The starting design was a 93-residue minibinder modelled against a response regulator receiver protein from Myxococcota. All structures and outcomes described here were computed, and none was measured experimentally.

Target sequence: MTDACDRLVMIVEDDRDVRELLAELVADEGFCTLAAANGREALDLLEQAKVDGLPCVILLDILMPIVDGWQFRAMQENDATLAGIPVVVLSAHADGPTAAQRMRAAGFVRKPVDLDTLLDVIRDHC

Starting binder sequence: SPLKPYKMVLRRKPGGVLEIIQKVPGRDVRVNARVRREGGRVVARVLPPEELRRRFPPELAERILETAREFAEEFAREVFEAGSLEAYRELIR

Predicted starting complex, target first:
């Protein structure tokens, strides 16, 4: 059953409403989704994903507790298996593009999310 | 907390309509708002879903509609202010 959907999108977002809404809307477009509430949960899920299939892209909200999101990225980059997964930053903050560059992210999407823009970015990496 | 712009997602629809989507208990709320330029300003008008007033107390329903209108207007204004006339025309096509 999961083999029918090879395009797995990970969503890392601490706000439950945003996390669930994004997961729902992205799944409606035919992607598989994997959602985490924080960086620790995301890393645990990624460890299992090494066995089950890695996401093609990680959508990372940097307005989580700042240490958690940046700590997640650092730990991901230090893992040879996970480091190559593109990260797209989601941010409501005006400095989002700068933060994405400093994080060496593959892209940036402003919150509140324009769904068409988000899906275009996802398709670029999946 | 449920009515904050960062908690919303929008989807573009034909005819200058933006569908504003937000998570609430139960079914998600979807409010369409039509965006147009009027007198050199970008304005949005809500196309109210009839069932919204059945699901929520009147004050909350009106706040949901007003928040969606404000977000749609701000989003469209930002597209216009980015200086891309083609992007704005695409938005309202």
């Amino acid at each position: 059953m999961t083999d029918a959907c090879d395009r797995l999108v990970m969503i890392v977002e601490d706000d439950r409403d945003v996390r669930e809404l994004l997961a729902e809307l992205v799944a409606d477009e035919g992607f598989c989704t994997l959602a985490a509430a924080n960086g620790r949960e995301a890393l645990d899920l990624l460890e299992q994903a090494k066995v089950d299939g890695l996401p093609c892209v990680i959508l990372l909200d940097i307005l989580m507790p700042i240490v958690d999101g940046w700590q997640f990225r650092a730990m991901q980059e230090n893992d040879a298996t996970l480091a190559g997964i593109p990260v797209v930053v989601l941010s409501a903050h005006a400095d989002g593009p700068t933060a994405a560059q400093r994080m060496r992210a593959a892209g940036f999407v402003r919150k509140p999310v324009d769904l068409d823009t988000l899906l275009d970015v996802i398709r670029d990496h999946c | 907390s449920p009515l904050k712009p960062y908690k919303m997602v929008l989807r573009r629809k034909p005819g200058g309509v933006l569908e504003i989507i937000q998570k609430v208990p139960g079914r998600d709320v979807r409010v369409n708002a039509r965006v147009r330029r009027e007198g050199g300003r970008v304005v949005a008008r809500v196309l109210p879903p009839e069932e919204l007033r059945r699901r929520f107390p009147p004050e909350l329903a009106e706040r949901i509609l007003e928040t969606a209108r404000e977000f749609a207007e701000e989003f469209a204004r930002e597209v216009f202010e980015a200086g891309s006339l083609e992007a704005y025309r695409e938005l309202i096509r």

The binder's first strand lay along the target, with Leu10 making backbone hydrogen bonds to target Val113 and Leu115. Beside it, binder Val9 rested on a hydrophobic patch formed by target Leu21, Leu25, Val113 and Leu115. Salt bridges surrounded this core, and the binder's second helix lay against the target from Arg110 to Asp114. This design served as the first lead.

## Variant 1: positions 5 and 11

In the variant carrying Pro5 to Phe and Arg11 to His, the predicted interaction with the target was greatly weakened. Pro5 had only grazed target Pro112, whereas Arg11 had paired with target Glu29 and leaned on Leu115. The variant could not be placed reliably. A shorter, mostly neutral histidine would probably lose the salt bridge, although the two substitutions were not separated.

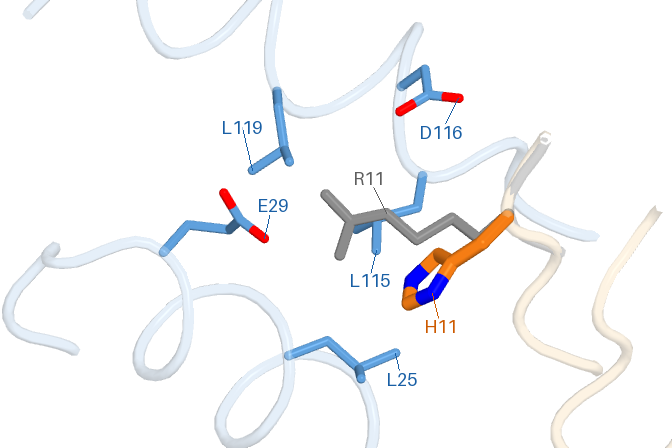
Arg11 to His is overlaid on the earlier pose near target Glu29 and Leu115, with the old side chain gray, the new one orange and target residues blue. Each close-up shows one of several predicted models, with close polar atoms joined by dashes; some don't hold up in repeat predictions, and the text doesn't count them.

## Variant 2: positions 6, 21 and 78

Tyr6 to Pro, Ile21 to Ala and Glu78 to Arg together gave a large predicted regression from the current lead. Tyr6 had been peripheral, but binder Ile21 had covered target Leu25 and Glu78 had paired with target Arg110. No dependable pose emerged, leaving lost packing, charge repulsion and a constrained loop all as possible causes.

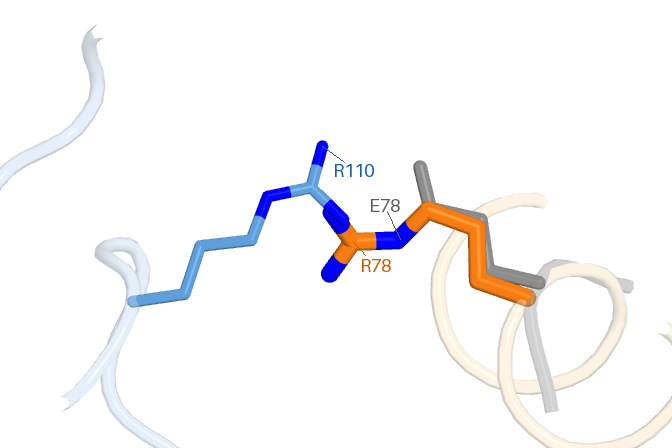
Glu78 to Arg is overlaid on the earlier pose beside target Arg110.

## Variant 3: positions 12 and 78

What Arg12 to Pro and Glu78 to Arg did to modelled binding was weaken it severely. The original side chains had formed salt bridges with target Asp114 and Arg110, respectively, and neither replacement could do so. Proline also lacks a backbone NH and suits strands poorly, but the complex was too uncertain to show any distortion.

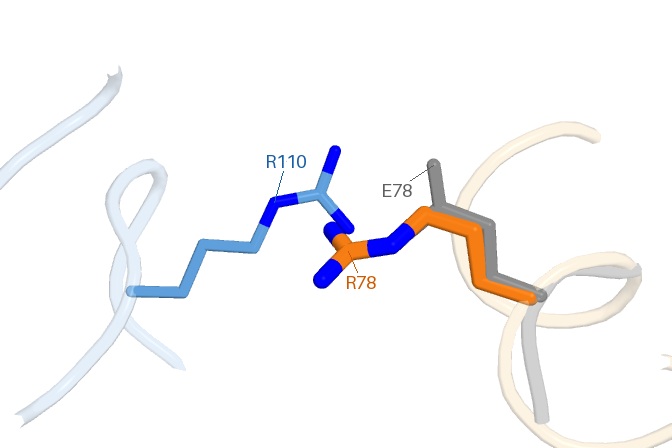
Glu78 to Arg is shown with target Arg110, superimposed on the earlier pose.

## Variant 4: positions 7 and 10

Introducing Lys7 to Glu and Leu10 to Met sharply decreased the binder's predicted affinity. Lys7 had paired with target Asp15 and Asp17, while Leu10 had rested against target Asp114 in the middle of the paired strand. With no trustworthy placement, the charge reversal could not be disentangled from the longer, more flexible side chain at position 10.

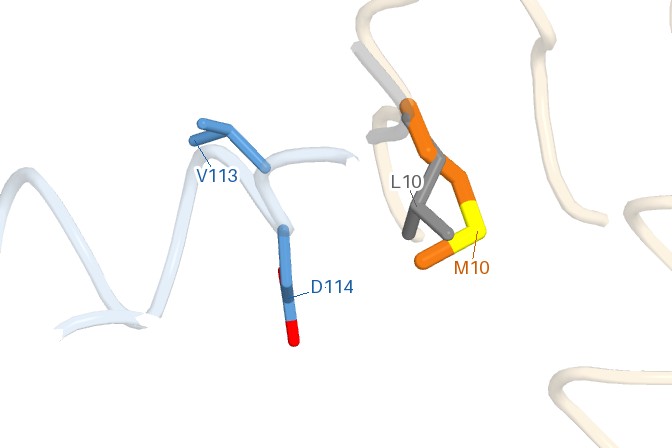
Leu10 to Met is laid onto the earlier pose next to target Val113 and Asp114.

## Variant 5: positions 9, 71 and 78

With Val9 to Gln, Phe71 to Val and Glu78 to Gln, computed target engagement was greatly reduced. No convincing pose was found. A polar amide would plausibly suit Val9's hydrophobic site poorly, but the variant also removed the ring lying on target Pro112 and the charge facing target Arg110. The starting design remained the current lead.

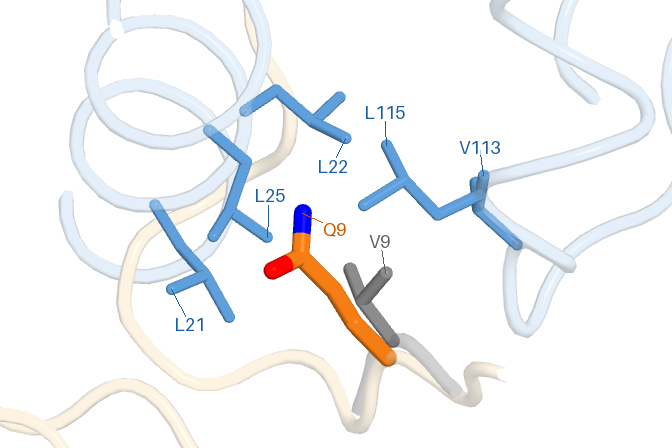
Val9 to Gln is overlaid on the earlier pose among target Leu21, Leu22, Leu25, Val113 and Leu115.

## Variant 6: positions 8 and 28

In the Met8 to Ala and Asp28 to Ile variant, the predicted interaction was strengthened. Binder Asp28, on the third strand, had sat close to the like charge of target Glu24. Isoleucine instead packed against that glutamate and target Leu21, while position 8 stayed marginal. Target Asp116 lost a hydrogen bond with binder Arg12 but gained packing from Arg11. Trading repulsion for nonpolar contact seemed a reasonable explanation, though it was not isolated. Both substitutions entered the current lead.

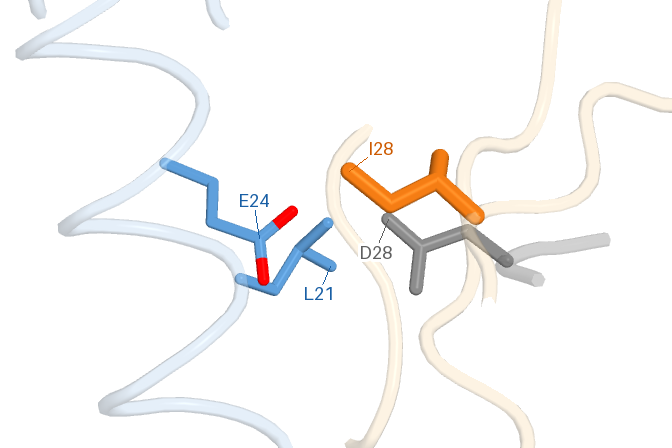
Asp28 to Ile is shown beside target Leu21 and Glu24.

## Variant 7: positions 6 and 9

Tyr6 to Trp with Val9 to Ile produced essentially no predicted change from the current lead. Loop residue 6 shifted from target Pro112 to Lys111, and Ile9 kept valine's contacts while also reaching target Leu22. The patch apparently had room for an extra carbon, but neither substitution was kept.

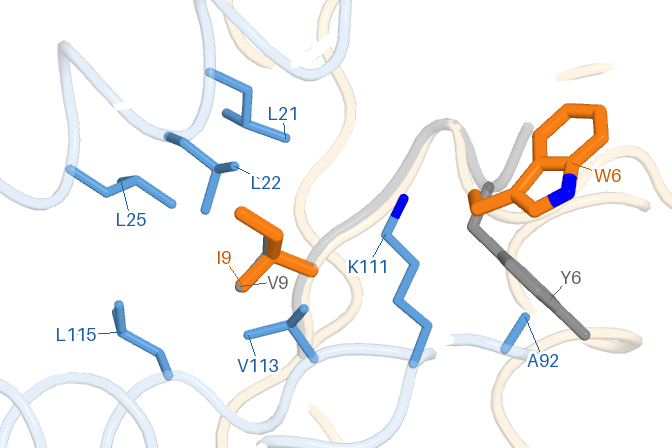
Val9 to Ile and Tyr6 to Trp are shown with target residues including Leu21, Leu22, Leu25 and Lys111.

## Variant 8: positions 12 and 30

Arg12 to Glu and Arg30 to His acted to weaken modelled binding. Glu12 lost the salt bridge to target Asp114, and His30 gave up a faint contact with target Leu25. New contacts appeared near the binder's C terminus, including one between Arg89 and target Asp114, but evidently did not compensate. The charge reversal was the likelier cause.

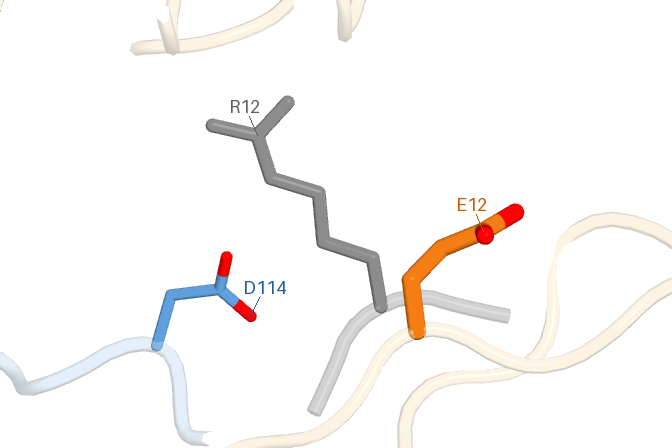
Arg12 to Glu is shown opposite target Asp114.

## Variant 9: positions 7 and 22

Introducing Lys7 to Glu and Gln22 to Phe left predicted affinity about unchanged, and the current lead stood. Glu7 lost the salt bridges to target Asp15 and Asp17 and sat near the former's like charge, though it packed against target Val18. Binder residue 22 still only brushed target Leu21, and Phe71 came away from target Pro112. Those salt bridges therefore seemed dispensable, casting suspicion on Leu10 to Met in variant 4, albeit in a different background.

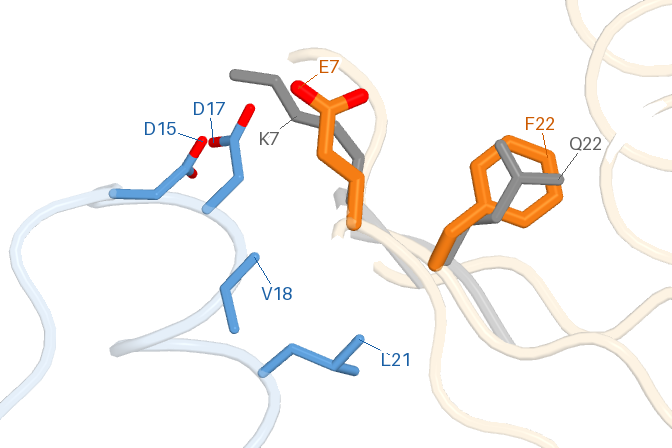
Lys7 to Glu and Gln22 to Phe are shown with target Asp15, Asp17, Val18 and Leu21.

## Variant 10: positions 6 and 78

After Tyr6 to Arg and Glu78 to Asp, computed engagement was comparable to that of the current lead. Arg6 lay against target Lys111 instead of Pro112, and the shorter Asp78 no longer formed a salt bridge with target Arg110. That pairing also appeared nonessential. Neither substitution was carried forward.

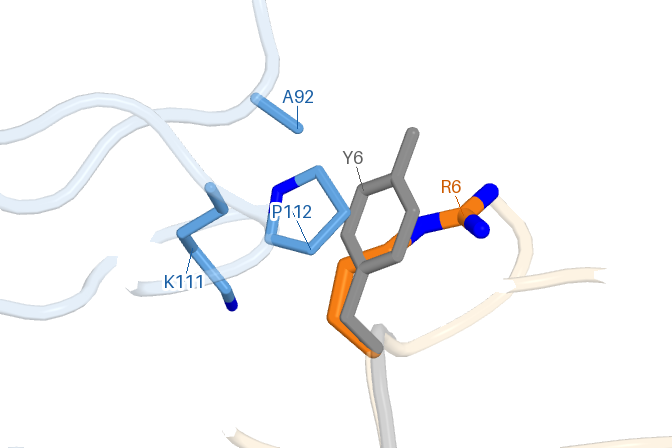
Tyr6 to Arg is shown near target Ala92, Lys111 and Pro112.

## Variant 11: positions 7 and 10

In the Lys7 to Pro and Leu10 to Val variant, the modelled interaction grew stronger. Pro7 gave up lysine's salt bridges and sat against target Asp17 and Val18. Val10 kept the backbone hydrogen bonds but shed leucine's packing against target Pro112 and Asp114, while Val9 lost target Leu21 and Leu115. The contacts alone did not explain the gain. Proline may have stiffened the loop, and beta-branched valine may have steadied the strand. Both joined the current lead.

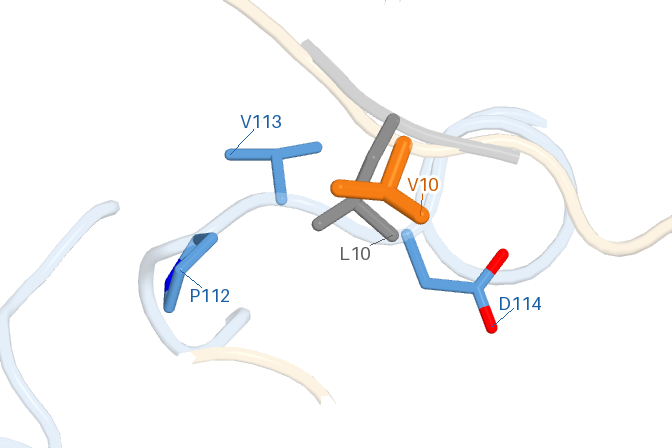
Leu10 to Val is shown alongside target Pro112, Val113 and Asp114.

## Variant 12: positions 78, 88 and 92

Glu78 to Leu, Tyr88 to Trp and Ile92 to Gln gave a predicted improvement on the current lead. Glu78 had by now been resting on target His93, and Leu78 only skimmed target Arg110, Lys111 and Pro112. Positions 88 and 92, in the binder's third helix, had no persistent target contact before or after. The interface offered no clear explanation, so the benefit may have arisen within the binder. All three were kept.

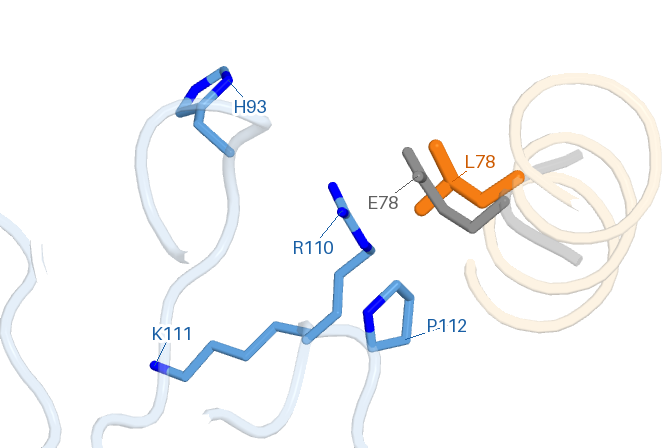
Glu78 to Leu is shown with target His93, Arg110, Lys111 and Pro112.

## Variant 13: positions 23 and 75

What Lys23 to Asn and Phe75 to Met did to predicted binding was weaken it. On the second strand, Asn23 exchanged a salt bridge with target Glu20 for a hydrogen bond to the backbone of target Asp17, and binder Ile28 lost target Leu21. Met75 kept target Asp114 and added Pro112, and Leu78 gained packing too. These additions apparently could not replace the charge, the aromatic ring or both.

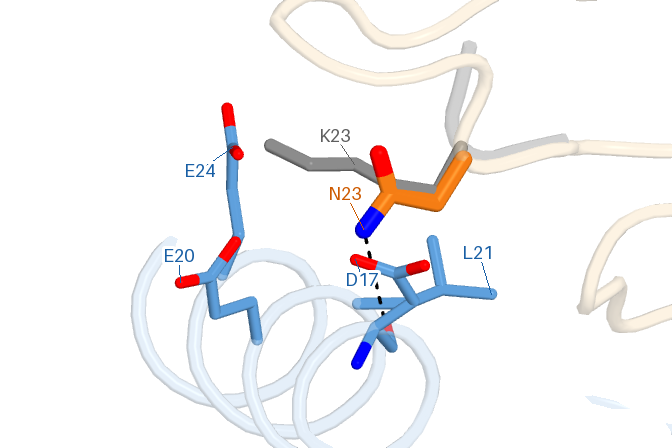
Lys23 to Asn is shown facing target Asp17, Glu20, Leu21 and Glu24.

## Variant 14: positions 28, 68 and 71

Introducing Ile28 to Ser, Ala68 to Val and Phe71 to Gln decreased the expected affinity. Ser28 made a hydrogen bond to target Glu24 in place of isoleucine's packing, Gln71 scarcely reached target Pro112, and residue 68 stayed off the interface. Although Val9 regained target Leu21 and Leu115, losing nonpolar cover at position 28, 71 or both probably mattered more.

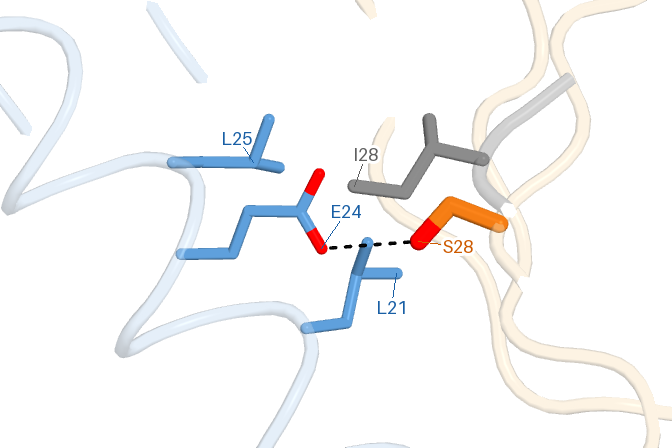
Ile28 to Ser is shown beside target Leu21, Glu24 and Leu25.

## Variant 15: positions 9, 10 and 78

With Val9 to Leu, Val10 to Arg and Leu78 to Phe, computed engagement fell far below that of the current lead. The valines had supplied packing against target Leu25 and Val113 and the backbone pairing, while Leu78 had been peripheral. Removing adjacent beta-branched residues may have unsettled the strand, but there was no reliable pose in which to check.

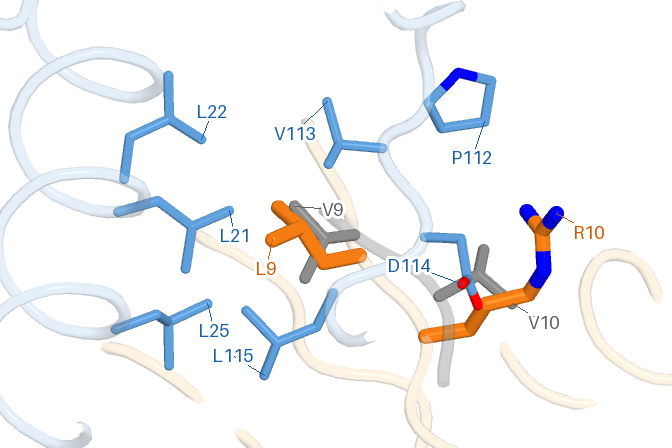
Val9 to Leu and Val10 to Arg are overlaid on the earlier pose near target Leu25, Val113, Asp114 and Leu115.

## Variant 16: positions 8 and 12

In the Ala8 to Met and Arg12 to Pro variant, the predicted interaction was much weaker. The restored Met8 made only glancing contacts. Pro12 touched target Asp114 without a salt bridge, and although Val9 gained packing, binder Lys23 and Glu74 lost target Leu21 and Pro112, respectively. Together with variants 3 and 8, this pointed to a need for Arg12, though it was never changed alone.

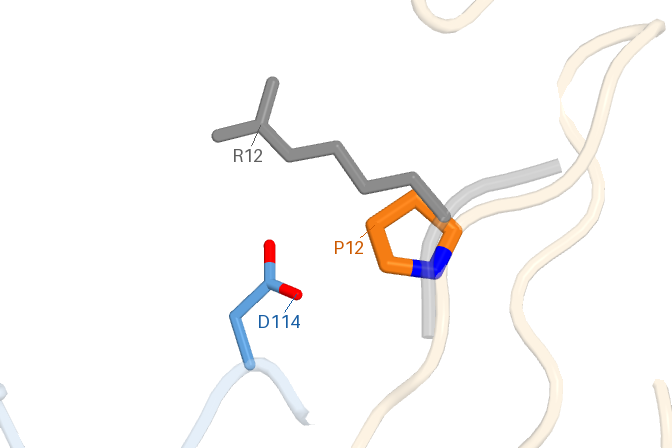
Arg12 to Pro is shown against target Asp114.

## Variant 17: positions 28 and 75

Ile28 to Met with Phe75 to Met was a predicted regression from the current lead. Both methionines kept the earlier contacts, with Met28 adding target Leu25 and Met75 adding target Pro112, but binder Ile21 lost its hold on Leu25. Flexible side chains cost more to order than branched or aromatic ones, which may explain why their wider reach did not help.

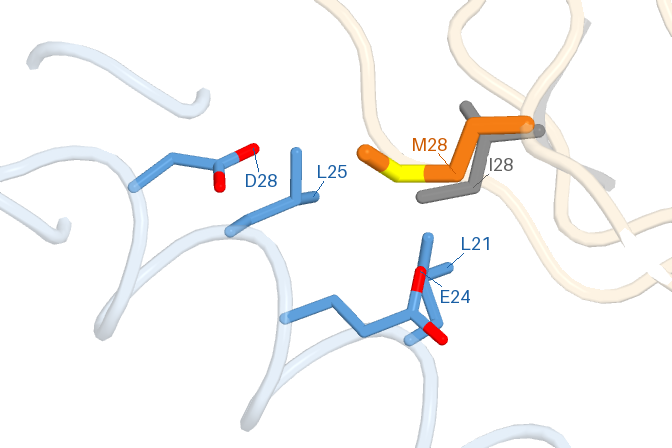
Ile28 to Met is shown with the target's Leu21, Glu24, Leu25 and Asp28.

## Variant 18: positions 10 and 23

The effect of Val10 to Glu and Lys23 to Met on modelled binding was to weaken it greatly. Glu10 retained the backbone hydrogen bonds, and Met23 lay on target Asp17, Glu20 and Leu21 without lysine's salt bridge. Binder Arg12 also lost its pairing with target Asp114, and Val9 lost target Leu25. Making the binder more negative probably suited this acidic surface poorly.

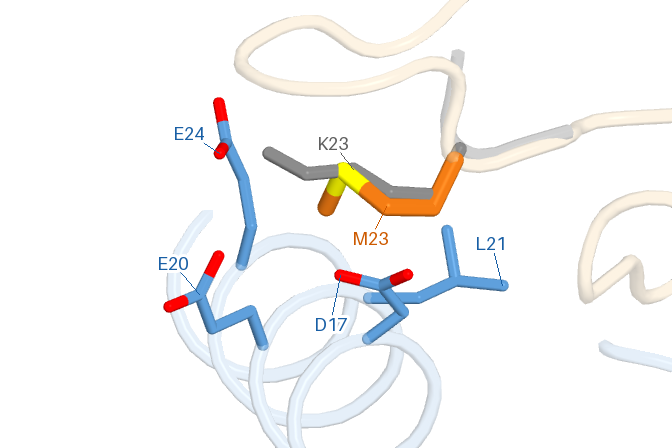
Lys23 to Met is shown near target Asp17, Glu20, Leu21 and Glu24.

## The best design and what the target favored

Variant 12 was the best design, with predicted binding far better than that of the start. It carried Lys7 to Pro, Met8 to Ala, Leu10 to Val, Asp28 to Ile, Glu78 to Leu, Tyr88 to Trp and Ile92 to Gln.

Final binder sequence: SPLKPYPAVVRRKPGGVLEIIQKVPGRIVRVNARVRREGGRVVARVLPPEELRRRFPPELAERILETAREFAEEFARLVFEAGSLEAWRELQR

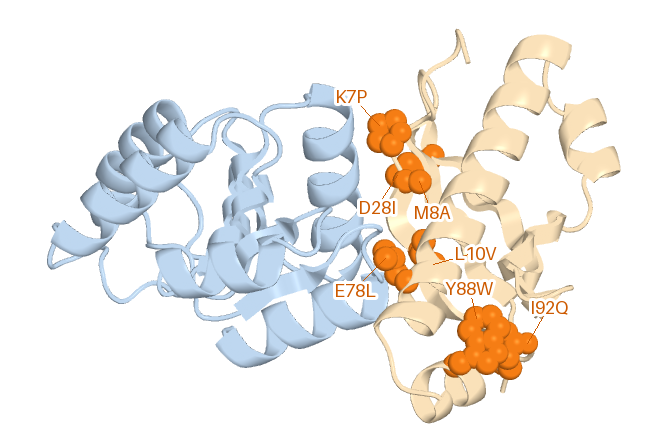
The whole final complex is shown with the target pale blue, the binder pale orange and side chains that differ from the start as orange spheres.

The confidently modelled final interface centred on backbone pairing between binder position 10 and target Val113 and Leu115. The predictions favored valine there, and valine or isoleucine at position 9. They also favored firm hydrophobic cover around that strand, with binder Ile21 and Ile28 over target Leu25 and Leu21, and binder Phe71 and Phe75 against target Pro112 and Asp114. At the acidic rim they preferred long positive side chains, with binder Arg11 meeting target Glu29 and Asp116, Arg12 meeting Asp114, and Lys23 meeting Glu20. Binder positions 6, 7 and 78 were more permissive and did not appear to need salt bridges.

Because substitutions always came in groups, these preferences remained inferences. The predictions argued against proline in the pairing strand, charged residues at binder position 10, polar ones at 9, 28 or 71, methionine at 75, and loss of positive charge at 11, 12 or 23.